# Changing an antibody Fv against an IrrE N-terminal-like domain protein

The target is an IrrE N-terminal-like domain-containing protein from Campylobacterales.

Target sequence: MKYKEIKNKTPYEILEMLELKEAPFNPFDIARKLNIKVLTTLDFDKLDTEGQISVNDEGEPVIWINPIKSETRQRFTLAHELGHLANDILPSIDNPIIDRYETLYRTNTYGGKETKANQFAAQLLMPLKQVEDFIGECREKKSNLSAKEAIEMIAAKFEVSKQAVFHRLKNLGLIAFDYKFPF

Starting Fv, numbered sequentially along each chain: VH: QVQLQQSGPRLVRPSQTLSLTCAISGDSVNNPKVEWSWIRQSPSRGLEWLGRTFYYEDWINDYAVSVKSRITVNPDTSRNQFTLQLNSVTPEDTALYYCARSQRSGIDRPYRPFDYWGQGTLVTVSS VL: QSALTQPASVSGSPGQSITISCTGTSSDIGKDWDVNWYQQHPDKAPKVLLYEVSKRPSGVSSRFSGSKSGNTASLTISGLQAEDQADYHCSSFASVRRIVFGGGTKLTVL

A model of the two together, with the target as the first chain:
């Protein structure tokens, strides 16, 4: 399976294409299945950088993930960079803006593309159907499941941070808009 | 104003498929803030929730355990409707069938009341 | 078999108060917030009477009130009127998006 096949694909389509149906959805495994080079070498000039995507001399994408970040942060960052590859870089591969996207996405700049990449990451790591099914499974074990308990159980099952689960559930309308982060 | 208009056959033979349609006006079947359900009523079992469909990022279906192996609820955005298909019916499936709308459920409020109902369709399952 | 138990019938005279009970297991009705009540007149679809145990939708008379203690929810109708003659259904969330109903109560106004 080659990385070019994810061009303009949604997270759901990528998971289906790779036949990945059960949480956790490991973005390092996804990148490996797509033949995408991922580097986790320590870089003292980039201690505050989450990750980046660049193009090697052969025109192939290379994603660097900062190894000092937590495992859940690294997973989210990699899924975020996969979003940029699918929706920003591959669609514009014959366009000289690749360097601009690389710079933009590494510098914490604001914009709709960063918001879409975060949504892509959340959807890839926490797909709605599998989250809904898992909440149902949790309720079979505990009939009075609270939102705080659901966040803890989803974070463990999907191998993501509680903060990422909290934001995902709010965006899905599965917890109230004004629900405060309970941790 | 939201209105739900039901249609479908009133008589179905045992082992066949019961198929009903709920047409929606005043709302959209893919409205992400609401859910669309089928509910039936019989003298012996009272009201019985059968299943729902809703759209948020993708279509989700959720079915009652008692009918899960036989039921399909299908949304149709082009006609703004949703259908019930219940396979392999028996006389015990004879009931008054309703479609209904509710607000989208959440973890802290997993059951929102059904605020709009169709007019009901009495389906008899008999040879 | 209904997951929630209601009396099959209740009767009262105009002006009286009556109460309809709804009881189930803690897994079926033990939560403090997700009991709904529906009123159903003959040959009509049910309509929401109360939600979240005691909340009234717009247009529902304050004569209708709800409460819950443990695994028993109660609907109280004060100042009973002829038009209150109907079937009353309680409903709750039991598990895994499962919605359960009581067997229904037929209210007769004498």
């Amino acid at each position: 399976m080659k990385y070019k096949e994810i061009k303009n694909k949604t997270p759901y389509e990528i998971l289906e294409m790779l036949e990945l149906k059960e949480a956790p959805f490991n973005p390092f495994d996804i990148a490996r299945k797509l033949n995408i080079k991922v580097l986790t070498t320590l870089d003292f000039d980039k201690l505050d950088t989450e990750g980046q995507i660049s193009v090697n001399d052969e025109g192939e994408p290379v994603i660097w993930i900062n190894p000092i970040k937590s495992e859940t942060r690294q997973r989210f960052t990699l899924a975020h960079e996969l979003g940029h590859l699918a929706n920003d870089i591959l669609p514009s591969i014959d366009n000289p803006i690749i360097d601009r996207y690389e710079t933009l996405y590494r510098t914490n700049t604001y914009g709709g593309k960063e918001t879409k990449a975060n949504q892509f990451a959340a959807q890839l790591l926490m797909p709605l159907k599998q989250v809904e099914d898992f909440i149902g499974e949790c309720r079979e074990k505990k009939s009075n499941l609270s939102a705080k308990e659901a966040i803890e159980m989803i974070a463990a099952k999907f191998e993501v941070s509680k903060q990422a689960v909290f934001h995902r559930l709010k965006n899905l309308g599965l917890i109230a808009f004004d629900y405060k982060f309970p941790f | 104003q939201v209105q739900l208009q039901q249609s479908g056959p009133r008589l179905v033979r045992p082992s066949q498929t019961l198929s009903l349609t709920c047409a929606i006006s005043g709302d959209s079947v893919n409205n992400p803030k609401v859910e669309w359900s089928w509910i039936r009523q019989s003298p012996s079992r009272g009201l019985e929730w059968l299943g729902r469909t809703f759209y948020y990022e993708d279509w989700i279906n959720d079915y009652a355990v008692s009918v899960k192996s036989r039921i399909t609820v299908n949304p149709d955005t082009s006609r703004n409707q949703f259908t019930l298909q219940l396979n392999s019916v028996t006389p015990e499936d004879t009931a008054l069938y309703y479609c209904a709308r509710s607000q989208r459920s959440g973890i802290d409020r997993p059951y929102r009341p059904f605020d709009y109902w169709g007019q009901g369709t009495l389906v008899t399952v008999s040879s | 078999q209904s997951a929630l138990t209601q009396p099959a019938s209740v009767s009262g005279s105009p002006g009286q108060s009556i109460t309809i009970s709804c009881t189930g297991t803690s897994s079926d009705i033990g939560k403090d917030w997700d009991v709904n009540w529906y009123q159903q007149h003959p040959d009509k679809a049910p309509k929401v009477l109360l939600y979240e145990v005691s909340k009234r939708p717009s247009g529902v008379s304050s004569r209708f009130s709800g409460s819950k203690s443990g695994n028993t929810a109660s609907l109280t109708i004060s100042g009973l009127q002829a038009e209150d003659q109907a079937d009353y259904h309680c409903s709750s969330f039991a598990s895994v998006r499962r919605i359960v109903f009581g067997g229904g109560t037929k209210l007769t106004v004498l």

All structures and binding outcomes here are predicted, not measured.

## VL D32Y

Q: How does predicted binding shift, if at all, with VL D32Y?

A: It shifts far downward. In the starting design, our first parent, this CDR-L1 aspartate has no stable target contact. With tyrosine, the Fv cannot be placed reliably, which the contacts do not explain.

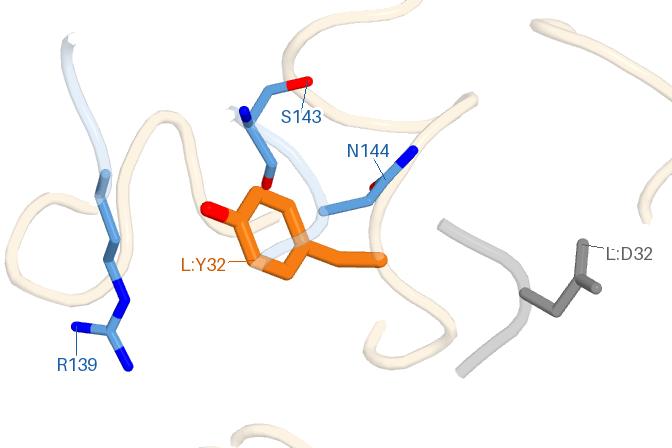
VL D32Y overlaid on the parent's pose near target R139, S143 and N144, with the old side chain gray, the new orange and target residues blue. Throughout, dashed lines are the polar contacts of just the one model drawn; the text counts only contacts that most of the models share.

## VL S27E

Q: Would VL S27E be a gain or a loss for binding?

A: A large predicted loss. This CDR-L1 serine also lacks a consistent partner, yet glutamate leaves the binding arrangement uncertain. The cause is unclear.

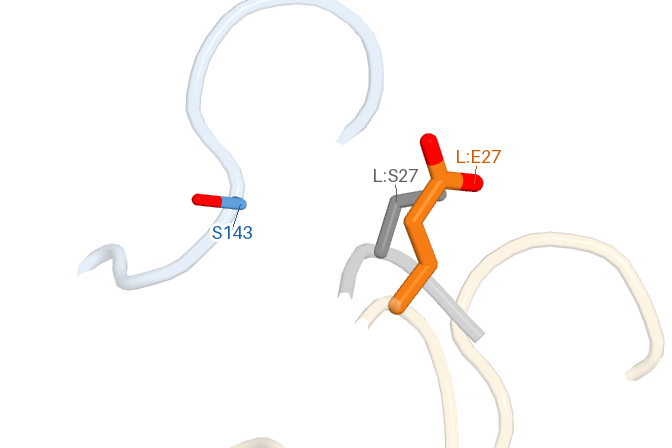
VL S27E near target S143.

## VH G106T

Q: Does VH G106T reduce affinity for the target?

A: No, predicted affinity increases, and this variant becomes the parent. The CDR-H3 glycine only grazes target R139, G173 and L174. Threonine rests against target L174, while VH D108 gains a hydrogen bond to the target's A147 backbone. The small branched side chain probably adds packing surface and may steady the loop.

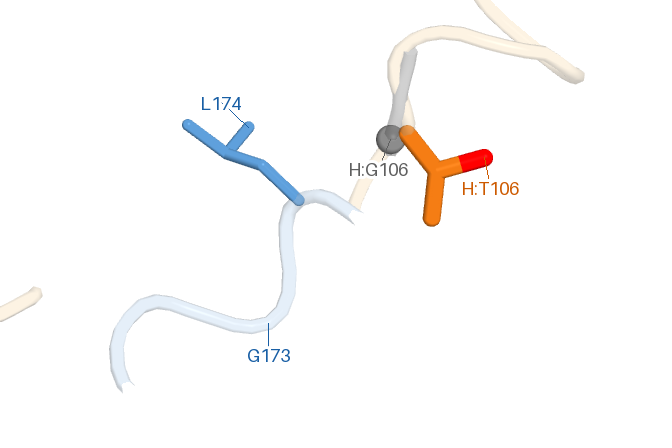
VH G106T beside target G173 and L174.

## VH D58E and R104L

Q: Is the variant with VH D58E and R104L predicted to be the better binder?

A: No, predicted far worse. In CDR-H2, VH 58 goes from brushing target L128 to meeting Y12 and hydrogen bonding to the K129 backbone. In CDR-H3, VH 104 trades a hydrogen bond to the target's L172 backbone for packing against L174.

Its neighbours rearrange: VH T106 gains target I175, VH I107 swaps target L174 packing for L169, and VH D108 bonds to the target backbone at A176 instead of A147. This disturbance may outweigh the new contacts, though neither change is tested alone.

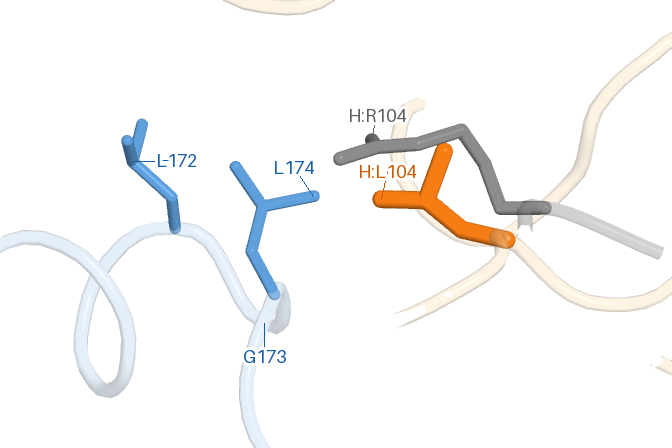
VH R104L beside target L172, G173 and L174.

## VH E57W

Q: Would VH E57W make the binder better?

A: Probably not; the prediction is far worse. This CDR-H2 glutamate packs against and hydrogen bonds to target Y12 and Q123, and forms a salt bridge with R168. Tryptophan yields no dependable pose, plausibly because a bulky, neutral ring cannot replace a carboxylate in that polar network.

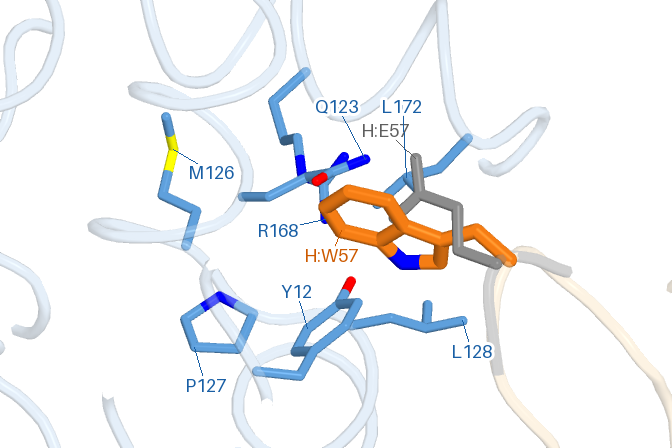
VH E57W overlaid on the parent's pose near target Y12, Q123 and R168.

## VH R104L, S105E and D108S

Q: How does predicted binding shift with VH R104L, S105E and D108S?

A: It drops sharply. In the parent, VH R104 and D108 hydrogen bond to the target backbone at L172 and A147 respectively, while VH S105 skims target G173 and L174. The variant has no convincing placement. Losing those bonds may matter, since leucine's side chain cannot hydrogen bond and serine's is short.

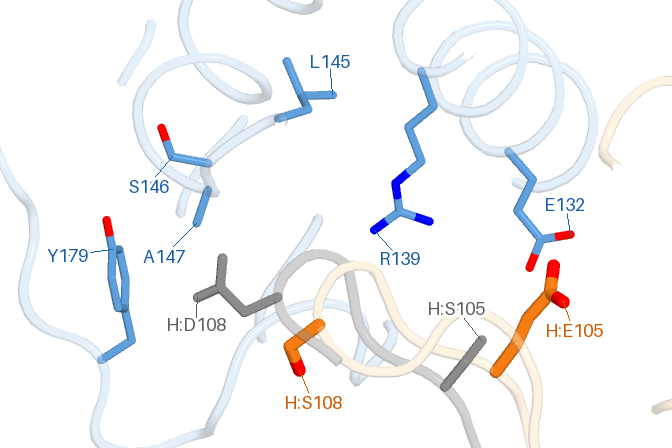
VH D108S and S105E with target E132, R139, S146 and A147.

## VH F54Y and I107V

Q: Would VH F54Y with I107V be a gain or a loss?

A: A large predicted loss. The CDR-H2 tyrosine turns a faint contact with target E132 into a hydrogen bond. Valine at VH 107 keeps its backbone bonds to target R139 and L174 and its packing with A150 and L174, but loses I135. VH D108 also loses its bond to target A147. The shorter side chain may underfill a hydrophobic pocket, although the tyrosine could share the blame.

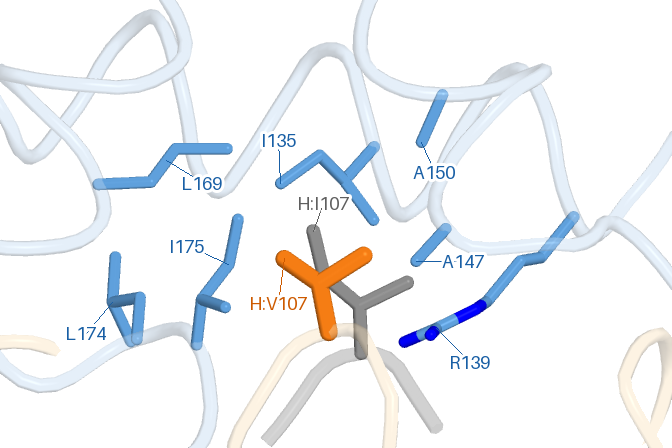
VH I107V among target I135, R139, A150 and L174.

## VH Y56S, E57H and I107R

Q: Do VH Y56S, E57H and I107R reduce affinity?

A: Yes, predicted affinity falls steeply, and no reliable pose emerges. The parent's VH Y56 lies against target N171 and L172 and bonds to the N171 backbone. The variant removes that ring, takes away the acid paired with target R168, and puts a charge where isoleucine meets hydrophobic residues. Any of these could contribute.

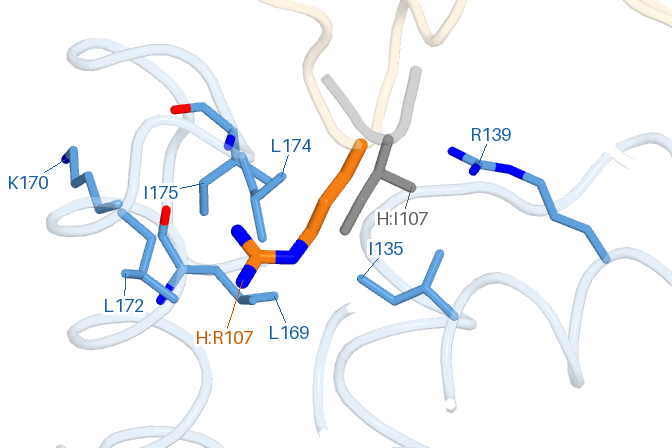
VH I107R overlaid on the parent's pose near target I135, L169 and L174.

## VH D58I and D108E, VL S95T

Q: Is the variant with VH D58I, VH D108E and VL S95T predicted to bind better?

A: Yes, predicted better, and it becomes the parent. VH 58 exchanges a glancing contact with target L128 for packing against Y12. The longer VH E108 keeps the bond to the target's A147 backbone and adds packing with S146 and A147. VL 95, in CDR-L3, still only grazes target R139, which VH P110 now rests against. The extra packing probably helps, but no single change can be credited.

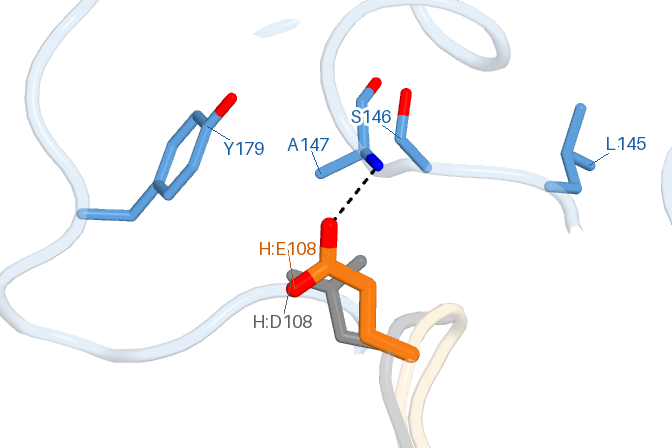
VH D108E beside target L145, S146, A147 and Y179.

## VH E57W and P110V, VL V96Y

Q: Would VH E57W, VH P110V and VL V96Y make the binder better?

A: Probably not; it is predicted worse and sits differently. VH 57 leaves target Y12, Q123 and R168 for the patch around I135, A147 and A150, which CDR-H3 occupies in the parent. VH 110 loses target R139. VL 96, formerly brushing target E140, hydrogen bonds to H167 and meets K170, N171 and F177. These contacts belong to a different pose, so they do not simply add to the parent's.

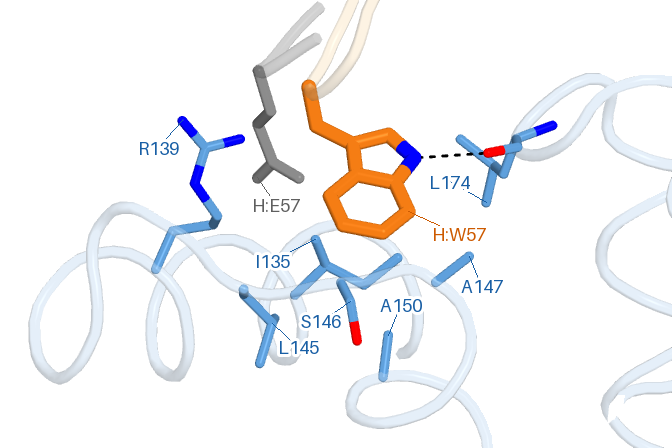
VH E57W near target I135, R139, A147 and A150, with the parent overlaid on the new pose.

## VH E57N and I58G

Q: How does predicted binding shift with VH E57N and I58G?

A: It shifts far downward. Asparagine touches target Y12 but lacks glutamate's hydrogen bonds and its salt bridge to R168, while glycine gives up isoleucine's packing against Y12. The salt bridge between VH R52 and target E132 also goes. Lost charge and a looser CDR-H2 are both plausible causes.

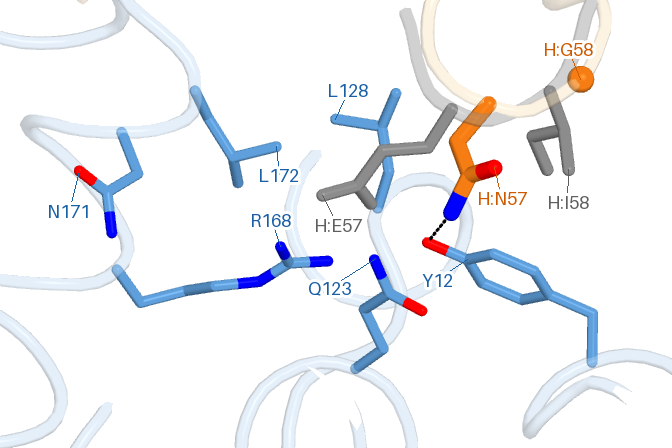
VH E57N and I58G near target Y12, Q123 and R168.

## VH E108K

Q: Would VH E108K be a gain or a loss?

A: A predicted loss. Lysine gives up the packing with target S146 and A147 and the bond to the A147 backbone. New packing elsewhere, including VH Y56 against target L128, does not compensate. A carboxylate can accept a hydrogen bond from a backbone NH and lysine's charged amine cannot, which may explain the preference.

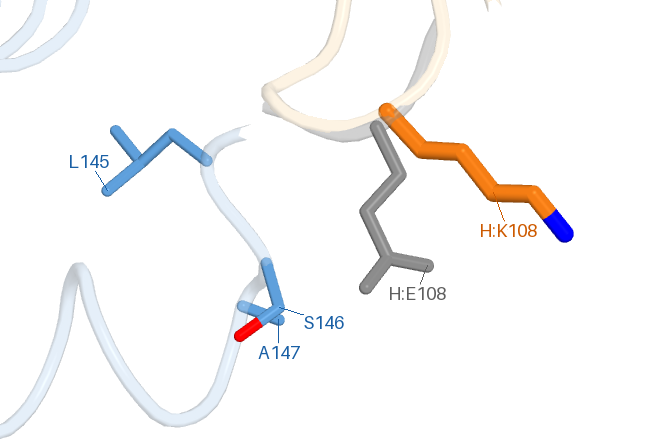
VH E108K near target L145, S146 and A147.

## VH F54Y, I58G and E108L

Q: Do VH F54Y, I58G and E108L reduce affinity?

A: Yes, predicted affinity decreases greatly. Tyrosine again bonds to target E132, which phenylalanine only skims. However, glycine loses target Y12, leucine keeps only a faint contact with target A147, and VH I107 loses target A150. The added bond seems too little to offset losses in both loops.

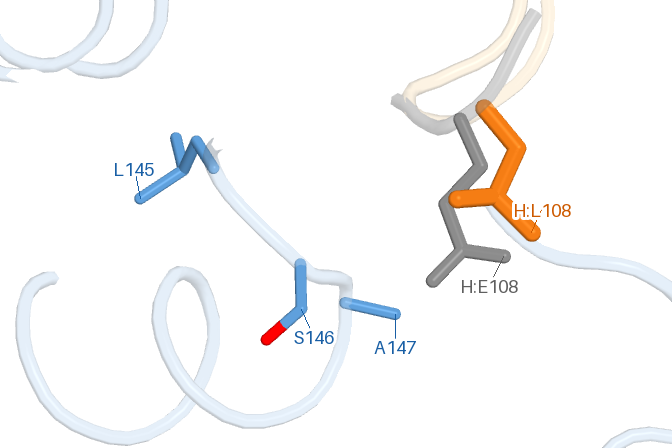
VH E108L near target L145, S146 and A147.

## VH E57A and I58T, VL V96T

Q: Is the variant with VH E57A, VH I58T and VL V96T predicted to bind better?

A: No, predicted far worse. Alanine abandons target Y12, Q123 and R168. VH T58 loses target Y12 and merely brushes L128, VL 96 loses its slight contact with target E140, and VH R52 parts from target E132. Weakened CDR-H2 contacts are the likeliest explanation.

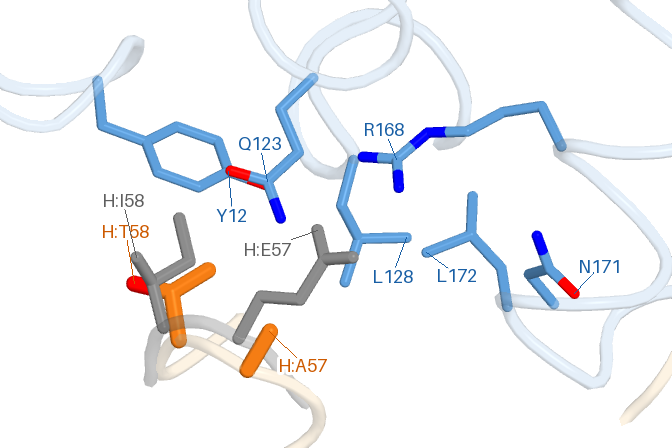
VH E57A and I58T near target Y12, Q123, L128 and R168.

## VH Y56V and VL D32Y

Q: Would VH Y56V with VL D32Y make the binder better?

A: Probably, yes; it is predicted better and becomes the parent. Valine keeps the packing with target L172 but gives up tyrosine's contacts with N171. VL 32, which in this parent rests against target N144, now only grazes R139. Elsewhere, VH R104 gains a salt bridge with target E132, and VL K31 bonds to the target's R139 backbone and meets S143, so the benefit may be indirect.

VL D32Y alone is strongly disfavored in the starting design, so its effect appears to depend on the changes around it.

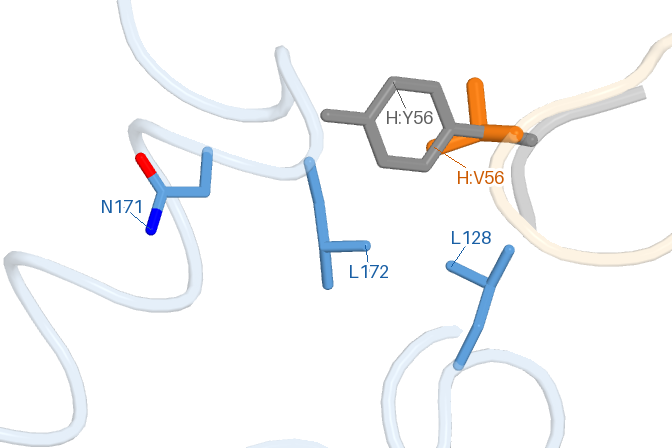
VH Y56V beside target L128, N171 and L172.

## VH S105G

Q: How does predicted binding shift, if at all, with VH S105G?

A: It hardly shifts, and the parent stays. Serine and glycine both just skim target G173 and L174, suggesting that this side chain contributes little. VH V56 gains packing against target L128 without a clear benefit.

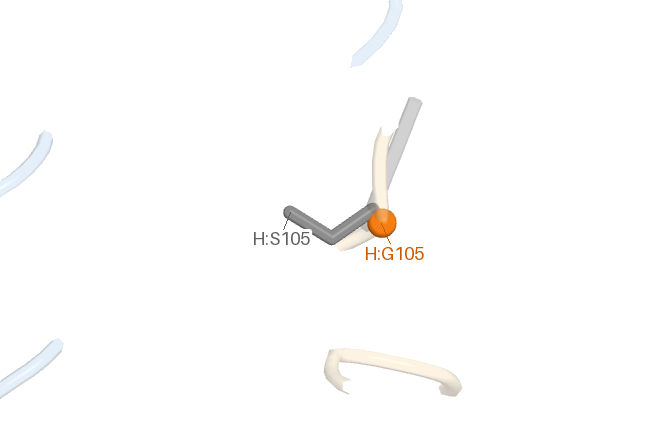
VH S105G, with no target residue close enough to draw.

## The final design and what the target favors

The best design carries VH Y56V, D58I, G106T and D108E with VL D32Y and S95T. It is predicted to bind far better than the start, with a confidently modelled interface.

Final sequence: VH: QVQLQQSGPRLVRPSQTLSLTCAISGDSVNNPKVEWSWIRQSPSRGLEWLGRTFYVEIWINDYAVSVKSRITVNPDTSRNQFTLQLNSVTPEDTALYYCARSQRSTIERPYRPFDYWGQGTLVTVSS VL: QSALTQPASVSGSPGQSITISCTGTSSDIGKYWDVNWYQQHPDKAPKVLLYEVSKRPSGVSSRFSGSKSGNTASLTISGLQAEDQADYHCSSFATVRRIVFGGGTKLTVL

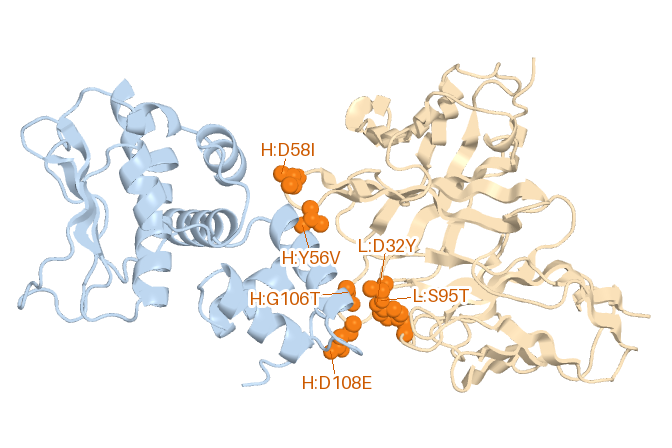
The final complex, with the target pale blue, the binder pale orange and side chains that differ from the start as orange spheres.

In CDR-H3, the predictions favor hydrophobic packing flanked by hydrogen bonds. VH I107 sits among target I135, L145, A150 and L174, and threonine at VH 106 adds contact with target L174, the only improvement traced to a single change. On either side, VH R104 reaches target E132 and the L172 backbone, and an acid at VH 108 bonds to the target's A147 backbone.

In CDR-H2, they favor glutamate at VH 57 for target Y12, Q123 and R168, with VH R52 pairing with target E132. Hydrophobic residues at VH 56, 58 and 60 meet target L172, Y12 and L128 respectively. VL K31, F93 and T95 support the interface along the target's R139 to S143 stretch.

The predictions disfavor replacing VH E57 or removing the acid at VH 108. Shrinking or charging VH I107, leucine at VH 104 and glycine at VH 58 also look risky, though they are tried only in combination. A new contact seldom seems to repay the loss of an established one, and even positions with little contact need checking in each new parent.